Side-chain replacements in a minibinder against a UspA domain protein

The target was a UspA domain-containing protein from an Acidobacteriota bacterium, and the sequence used may represent a single domain.

Target sequence: MKALHTALASVDFSHTSSLALDYAKKMTRRFEASLHLLRVVTDADVSPGTEVFLGSSEDTVQQKWVSEATTKLATLCPADEQAALRVQTTVEVGTPFVGIVRYARAHEVDLIVMGTHGRGAVQHLVLGSVAEQIVRQASCPVLTVRNPTHEFKAP

Starting binder, 63 residues: MKYRYIVFDVKYNGTRRIYVLYVSKDLKGVREVLRKFAELIKEEGAENAEEVLKEFEKFLEEL

Backbone model:
């Protein structure tokens, strides 16, 4: 029988992402598991034109974005929570669903928790393209958390 | 590529939270994760906990 040992929260710093993180903390605490936080920064957030204009190496520009995301992730759990939940934070650059699925497999994640931050799919249950791709390829269950101000309607 | 899902419309003292859990039929340990999720909902004192748990048990039987 497999127990819950590792939960992964996918973080994009949105409100729905913060709801998902709150629930991930509860599950992790309840089952004395470890909590992993993952932020995947897309290449689209780092404009290709910006790389060319600055004249700096791609590694230098990505390092800045990674550093900023790393700092933000570190603020999401107070020190006492980090110790209690064995928090690990990771920032990757790339395609969100690829990074999330790859991370979950590599770390034997037992549950992925994420917000449904679709680009306007608030009127009914519609997986955003990122979430659907994760669900289809995930090696573990995926729990999504939705904004409580909108009524859920089954598809 | 195939997956199933269940919606949990949980009500807490005048507020709501909607969870949607997605699972593949081939995933090991799915029932244990689902059972622990249901335990948490019940412990949190949701106003509609019995309704949520009933739908949850039905979902488990269909897996």
């Amino acid at each position: 029988m497999k127990a819950l040992h590792t939960a992964l929260a996918s973080v994009d710093f949105s409100h729905t992402s913060s709801l998902a993180l709150d629930y991930a903390k509860k599950m992790t605490r309840r089952f004395e598991a470890s909590l992993h936080l993952l932020r995947v920064v897309t290449d689209a957030d780092v404009s290709p034109g910006t790389e060319v204009f600055l004249g700096s190496s791609e590694d230098t520009v990505q390092q800045k974005w990674v550093s900023e995301a790393t700092t933000k992730l570190a603020t999401l759990c107070p020190a006492d929570e980090q110790a209690a939940l064995r928090v690990q934070t990771t920032v990757e650059v790339g395609t969100p669903f690829v990074g999330i699925v790859r991370y979950a497999r590599a770390h034997e994640v037992d549950l992925i928790v994420m917000g449904t931050h679709g680009r306007g799919a608030v009127q009914h249950l519609v997986l955003g393209s990122v979430a659907e791709q994760i669900v289809r390829q995930a090696s573990c269950p995926v729990l999504t958390v939705r904004n409580p101000t909108h009524e859920f309607k089954a598809p | 590529m195939k997956y199933r899902y269940i919606v949990f419309d949980v009500k807490y003292n005048g507020t709501r939270r909607i969870y949607v859990l997605y699972v593949s039929k081939d995933l090991k340990g799915v029932r244990e994760v689902l059972r622990k999720f249901a335990e948490l909902i019940k412990e949190e004192g949701a106003e509609n906990a019995e309704e949520v748990l009933k739908e949850f048990e039905k979902f488990l039987e269909e897996l």

The site centred on the target strand from Val142 to Arg146, which paired with the binder's second strand. Beside it, the binder's first helix faced a target helix bearing Tyr23, Lys26, Met27, Arg30 and Phe31. All structures and outcomes here were computed, and no affinity was measured.

The first variant combined Y22V and V33I. Binder Tyr22, on the pairing strand, lay against target Leu127, Val135 and Thr144, while Val33, in the first helix, grazed target Leu111. Predicted affinity was about unchanged, so the starting design stayed. Val22 kept target Val135 and the backbone pairing with Val142, while Ile33 brushed a wider patch without settling against it.

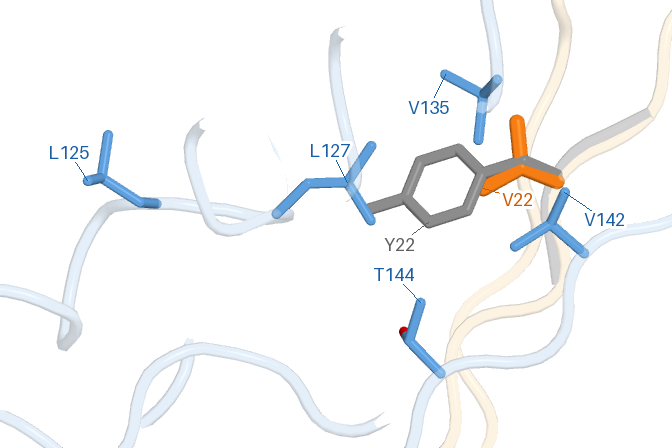
Y22V near target Leu127, Val135 and Thr144, with the old side chain gray, the new one orange and target residues blue. In every panel, a dashed line is a polar contact in that particular model; a bond that most other predictions lack is treated as absent in the text.

Next came Y5M and V30I. Binder Tyr5, in the first strand, had no steady target contact, and Val30, in the first helix, just reached target Pro141. The modelled interaction got weaker. Ile30 rested on Pro141 and Met5 found no partner, while binder Leu40 lost target Met27. These contacts did not single out a cause.

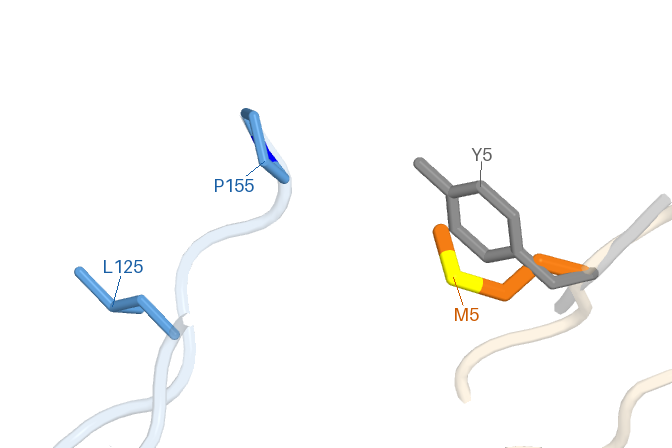
Y5M with target Leu125 and Pro155.

Y5R was then paired with L21Q, which replaced a strand leucine lying against target Leu143. The predicted effect was neutral. The binder shifted position, with Arg5 hydrogen bonding to the backbone of target Leu125 and Gln21 only skimming Val142 and Leu143. The new bond may have offset lost nonpolar contact.

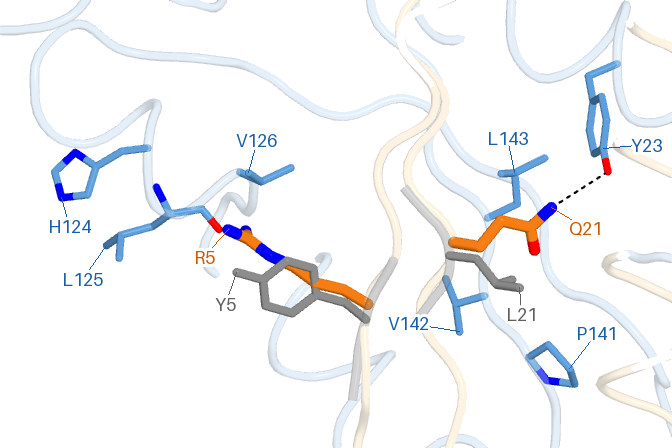
L21Q and Y5R with target Leu125, Val142 and Leu143.

G29M was tried alone, at a first-helix glycine that scarcely reached target Lys2. Predicted affinity rose, and this became the best design so far. Met29 lay against target Lys2, Leu4, Asp110 and Pro141, and binder Ser24 gained contact with target Cys140 and Pro141. The flexible, nonpolar side chain probably filled space that glycine had left empty. Methionine also favors a helix more than glycine does.

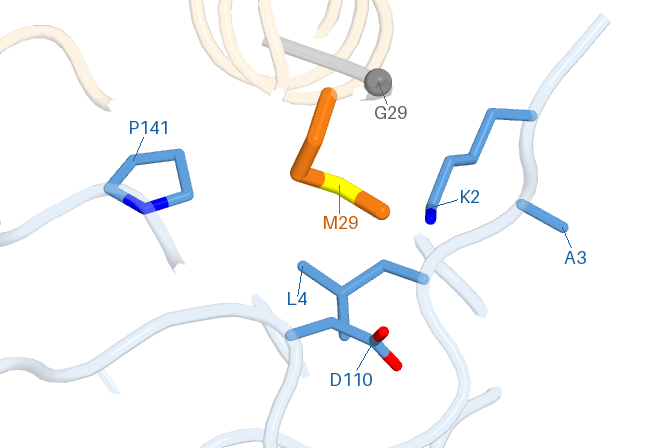
G29M with target Lys2, Leu4, Asp110 and Pro141.

On that background, R16E was combined with V33I. Binder Arg16, on the pairing strand, rested on target Pro148, and Val33 on target Leu111. The modelled interaction held about level. Ile33 added target Leu4, Phe31 and Pro141, whereas Glu16 nearly let go of Pro148, so a gain and a loss may have cancelled.

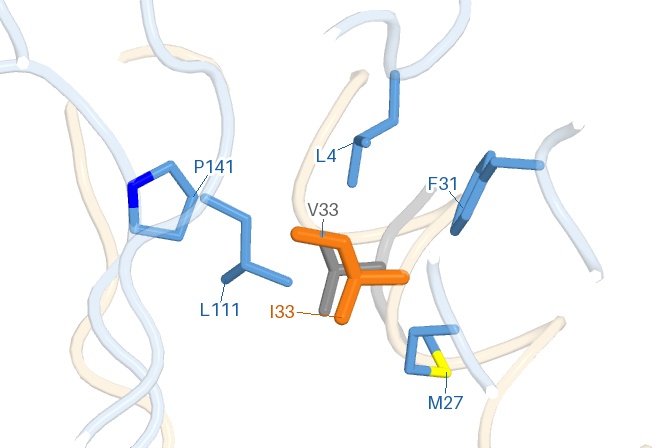
V33I with target Leu4, Phe31, Leu111 and Pro141.

Y22L replaced the binder tyrosine touching target Leu127, Val135, Val142 and Thr144. Predicted affinity hardly moved. Leu22 retained Val135, Val142 and the backbone pairing, while binder Val20 took up contact with Leu127. As with valine earlier, a smaller nonpolar side chain seemed sufficient here.

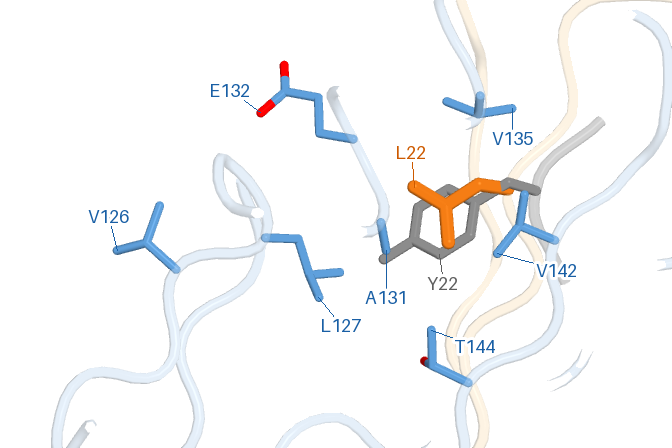
Y22L with target Leu127, Val135, Val142 and Thr144.

M29W and E32Q both altered the first helix. Binder Met29 touched target Lys2, Leu4, Asp110 and Pro141, and Glu32 touched target Met1 and Phe31. The pair was predicted to destabilize the complex. Both new residues hydrogen bonded to target backbone, but Trp29 missed Leu4, and binder Arg16 and Ser24 lost their packing. The rigid ring may have fitted less well than methionine, though its effect was not isolated.

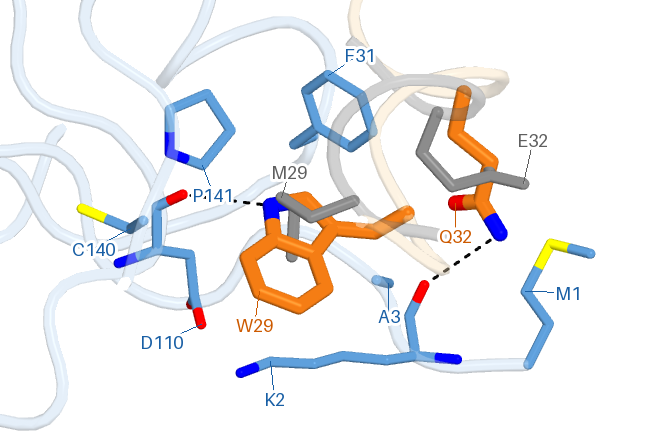
M29W and E32Q with target Met1, Lys2, Phe31, Asp110 and Pro141.

Another variant joined L21F and K36R. Binder Leu21 sat against target Leu143, and Lys36, in the first helix, against target Phe31. It underperformed the best design so far in silico. Both new side chains kept those partners, but binder Ser24 and Met29 came away from target Pro141. Added bulk at either position may have nudged the binder out of place.

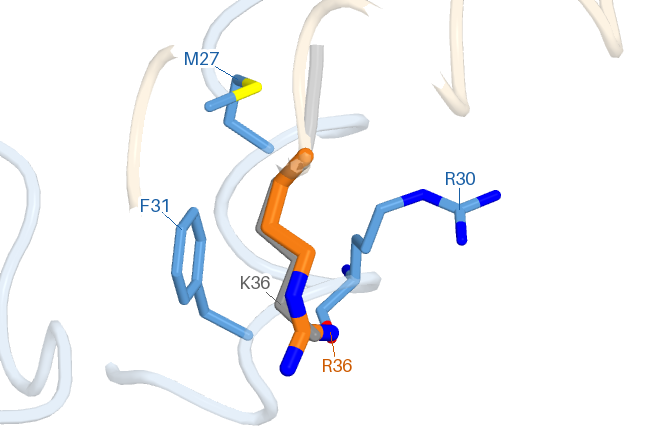
K36R with target Met27, Arg30 and Phe31.

E32I changed only the binder glutamate beside target Met1 and Phe31. It made little difference to predicted affinity. Ile32 kept Phe31 and exchanged Met1 for target Lys2, suggesting that this contact depended little on charge.

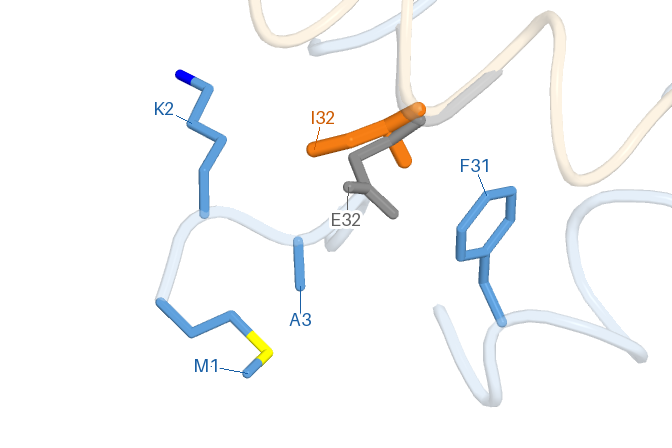
E32I with target Met1, Lys2 and Phe31.

I18F and S24P followed. Binder Ile18, on the pairing strand, touched target Arg146, Pro148 and Phe152, and the loop residue Ser24 touched target Cys140 and Pro141. Predicted affinity fell. Phe18 kept the backbone pairing with Arg146 but traded its side-chain partners for target Val122, while Pro24 kept the serine's contacts and added Ser139. Either the redirected ring or a stiffer loop could have been responsible.

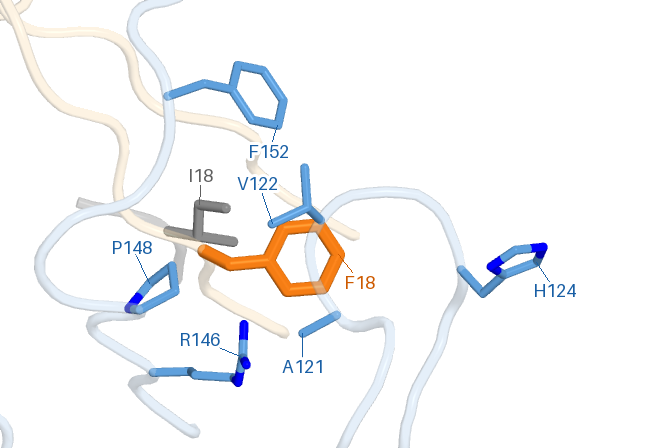
I18F with target Val122, Arg146, Pro148 and Phe152.

Y22K returned to the binder tyrosine lying on target Leu127, Val135, Val142 and Thr144. The modelled interaction got much weaker. Lys22 kept the strand pairing and hydrogen bonded to the backbone of target Ala138, but lost Leu127 and Thr144. Leucine had given up those same contacts harmlessly, so the likelier cause was the cost of stripping water from a charged group in nonpolar surroundings.

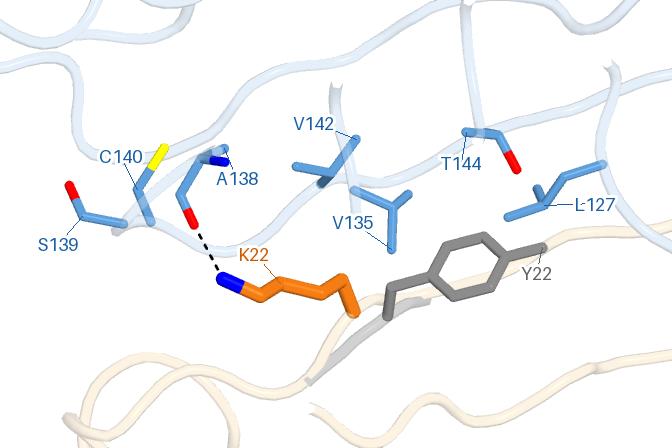
Y22K with target Val135, Ala138, Val142 and Thr144.

F8N was tried with E43R. Binder Phe8, in the first strand, had no steady target contact, while Glu43, in the first helix, formed a salt bridge with target Arg30. The predicted effect was negative. Arg43 put a positive charge beside Arg30, plausibly turning attraction into repulsion. Asn8 stayed off the target but might have unsettled the binder's own fold.

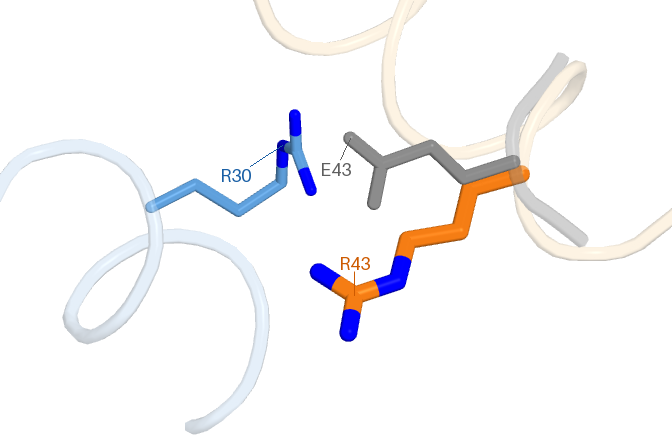
E43R with target Arg30.

Y5F and F37L replaced binder Tyr5, which lacked a steady target partner, and Phe37, which leaned from the first helix onto target Tyr23. The variant performed about as well as the best design so far in silico. Phe5 stayed clear of the target, and Leu37 made only glancing contact with target Met27 and Leu143. Binder Arg17 and Tyr19 gained hydrogen bonds to Tyr23, perhaps making up for the missing ring.

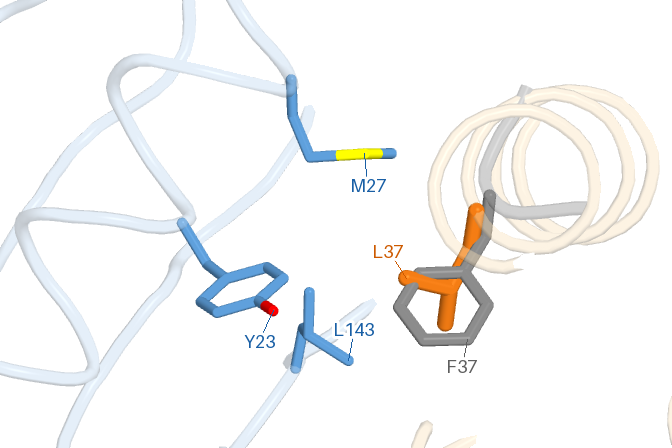
F37L with target Tyr23, Met27 and Leu143.

Y3W was combined with K36R. Binder Tyr3, in a loop, rested on target Val135, and Lys36 on target Phe31. Predicted affinity dropped. Trp3 kept Val135, and Arg36 touched target Met27 as well as Phe31, so the contacts offered no clear explanation. Both variants with Arg36 had fared worse, although it was never tried alone.

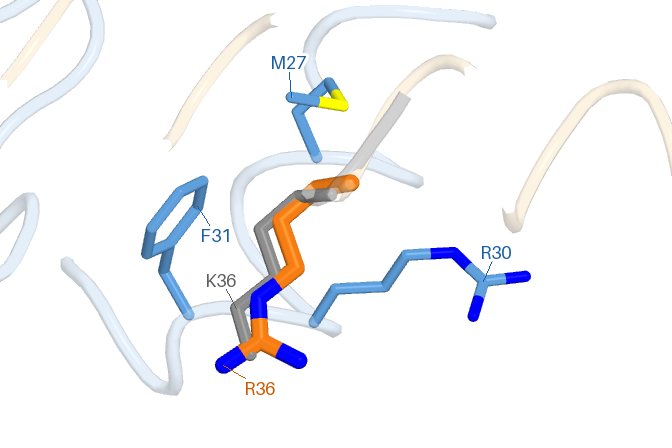
K36R beside target Met27, Arg30 and Phe31.

Y3R came with F56I. Binder Tyr3 touched target Val135, whereas Phe56, in the second helix, had no steady target contact. The modelled interaction got stronger, and both replacements entered the best design so far. Arg3 only brushed target Arg136, and Ile56 remained off the interface, leaving the gain unexplained and attributable to neither alone.

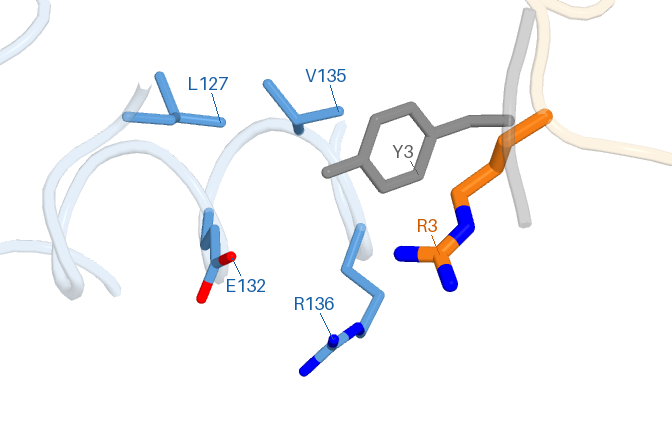
Y3R with target Glu132, Val135 and Arg136.

V33I was then joined with K36A. In the updated model, binder Val33 touched target Leu111, and Lys36 touched target Met27 and Phe31. The pair was predicted to stabilize the complex and was kept. Ile33 reached target Leu4, Met27, Leu111 and Pro141, Ala36 kept the lysine's partners, and binder Arg3 gained a hydrogen bond to the backbone of target Cys140. Earlier variants with V33I had been neutral, so the smaller, uncharged Ala36 may have helped the helix settle, although the accompanying replacements also differed.

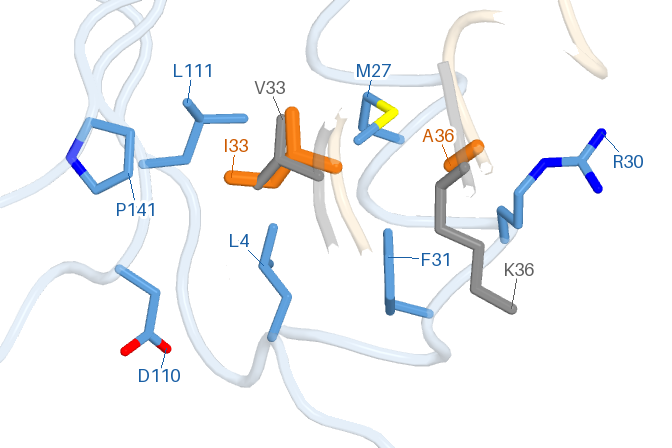
V33I and K36A with target Leu4, Met27, Phe31, Leu111 and Pro141.

That variant was the best overall, carrying Y3R, G29M, V33I, K36A and F56I. Its predicted affinity was far above that of the starting design, and its interface was modelled with confidence.

Final sequence: MKRRYIVFDVKYNGTRRIYVLYVSKDLKMVREILRAFAELIKEEGAENAEEVLKEIEKFLEEL

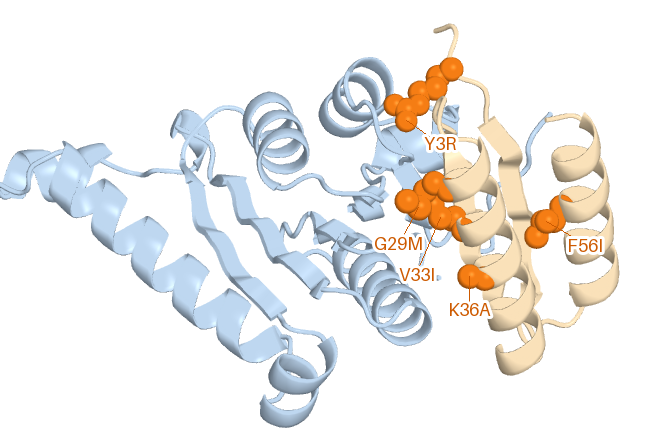
The final complex, with the target pale blue, the binder pale orange and side chains that differ from the start as orange spheres.

For this target, the predictions favored a binder strand pairing through positions 18, 20 and 22 with target Arg146, Thr144 and Val142, with Tyr19 and Leu21 covering target Leu143. Binder position 22 suited an uncharged, largely nonpolar side chain, whether tyrosine, leucine or valine. Along the binder helix, the favored arrangement placed a flexible methionine at 29, isoleucine at 33 and a small alanine at 36 over target Leu4, Met27, Phe31 and Leu111, with only methionine's benefit shown alone. The best model also kept binder Glu39 and Glu43 opposite target Arg30 and Glu44 opposite target Lys26, while binder Arg3 hydrogen bonded to the backbone of target Val135, Ala138 and Cys140.

The predictions argued most clearly against lysine at binder position 22. Less certainly, because these came in pairs, they disfavored a positive charge facing target Arg30, arginine at binder position 36, and larger rings at binder positions 3, 18, 21 and 29.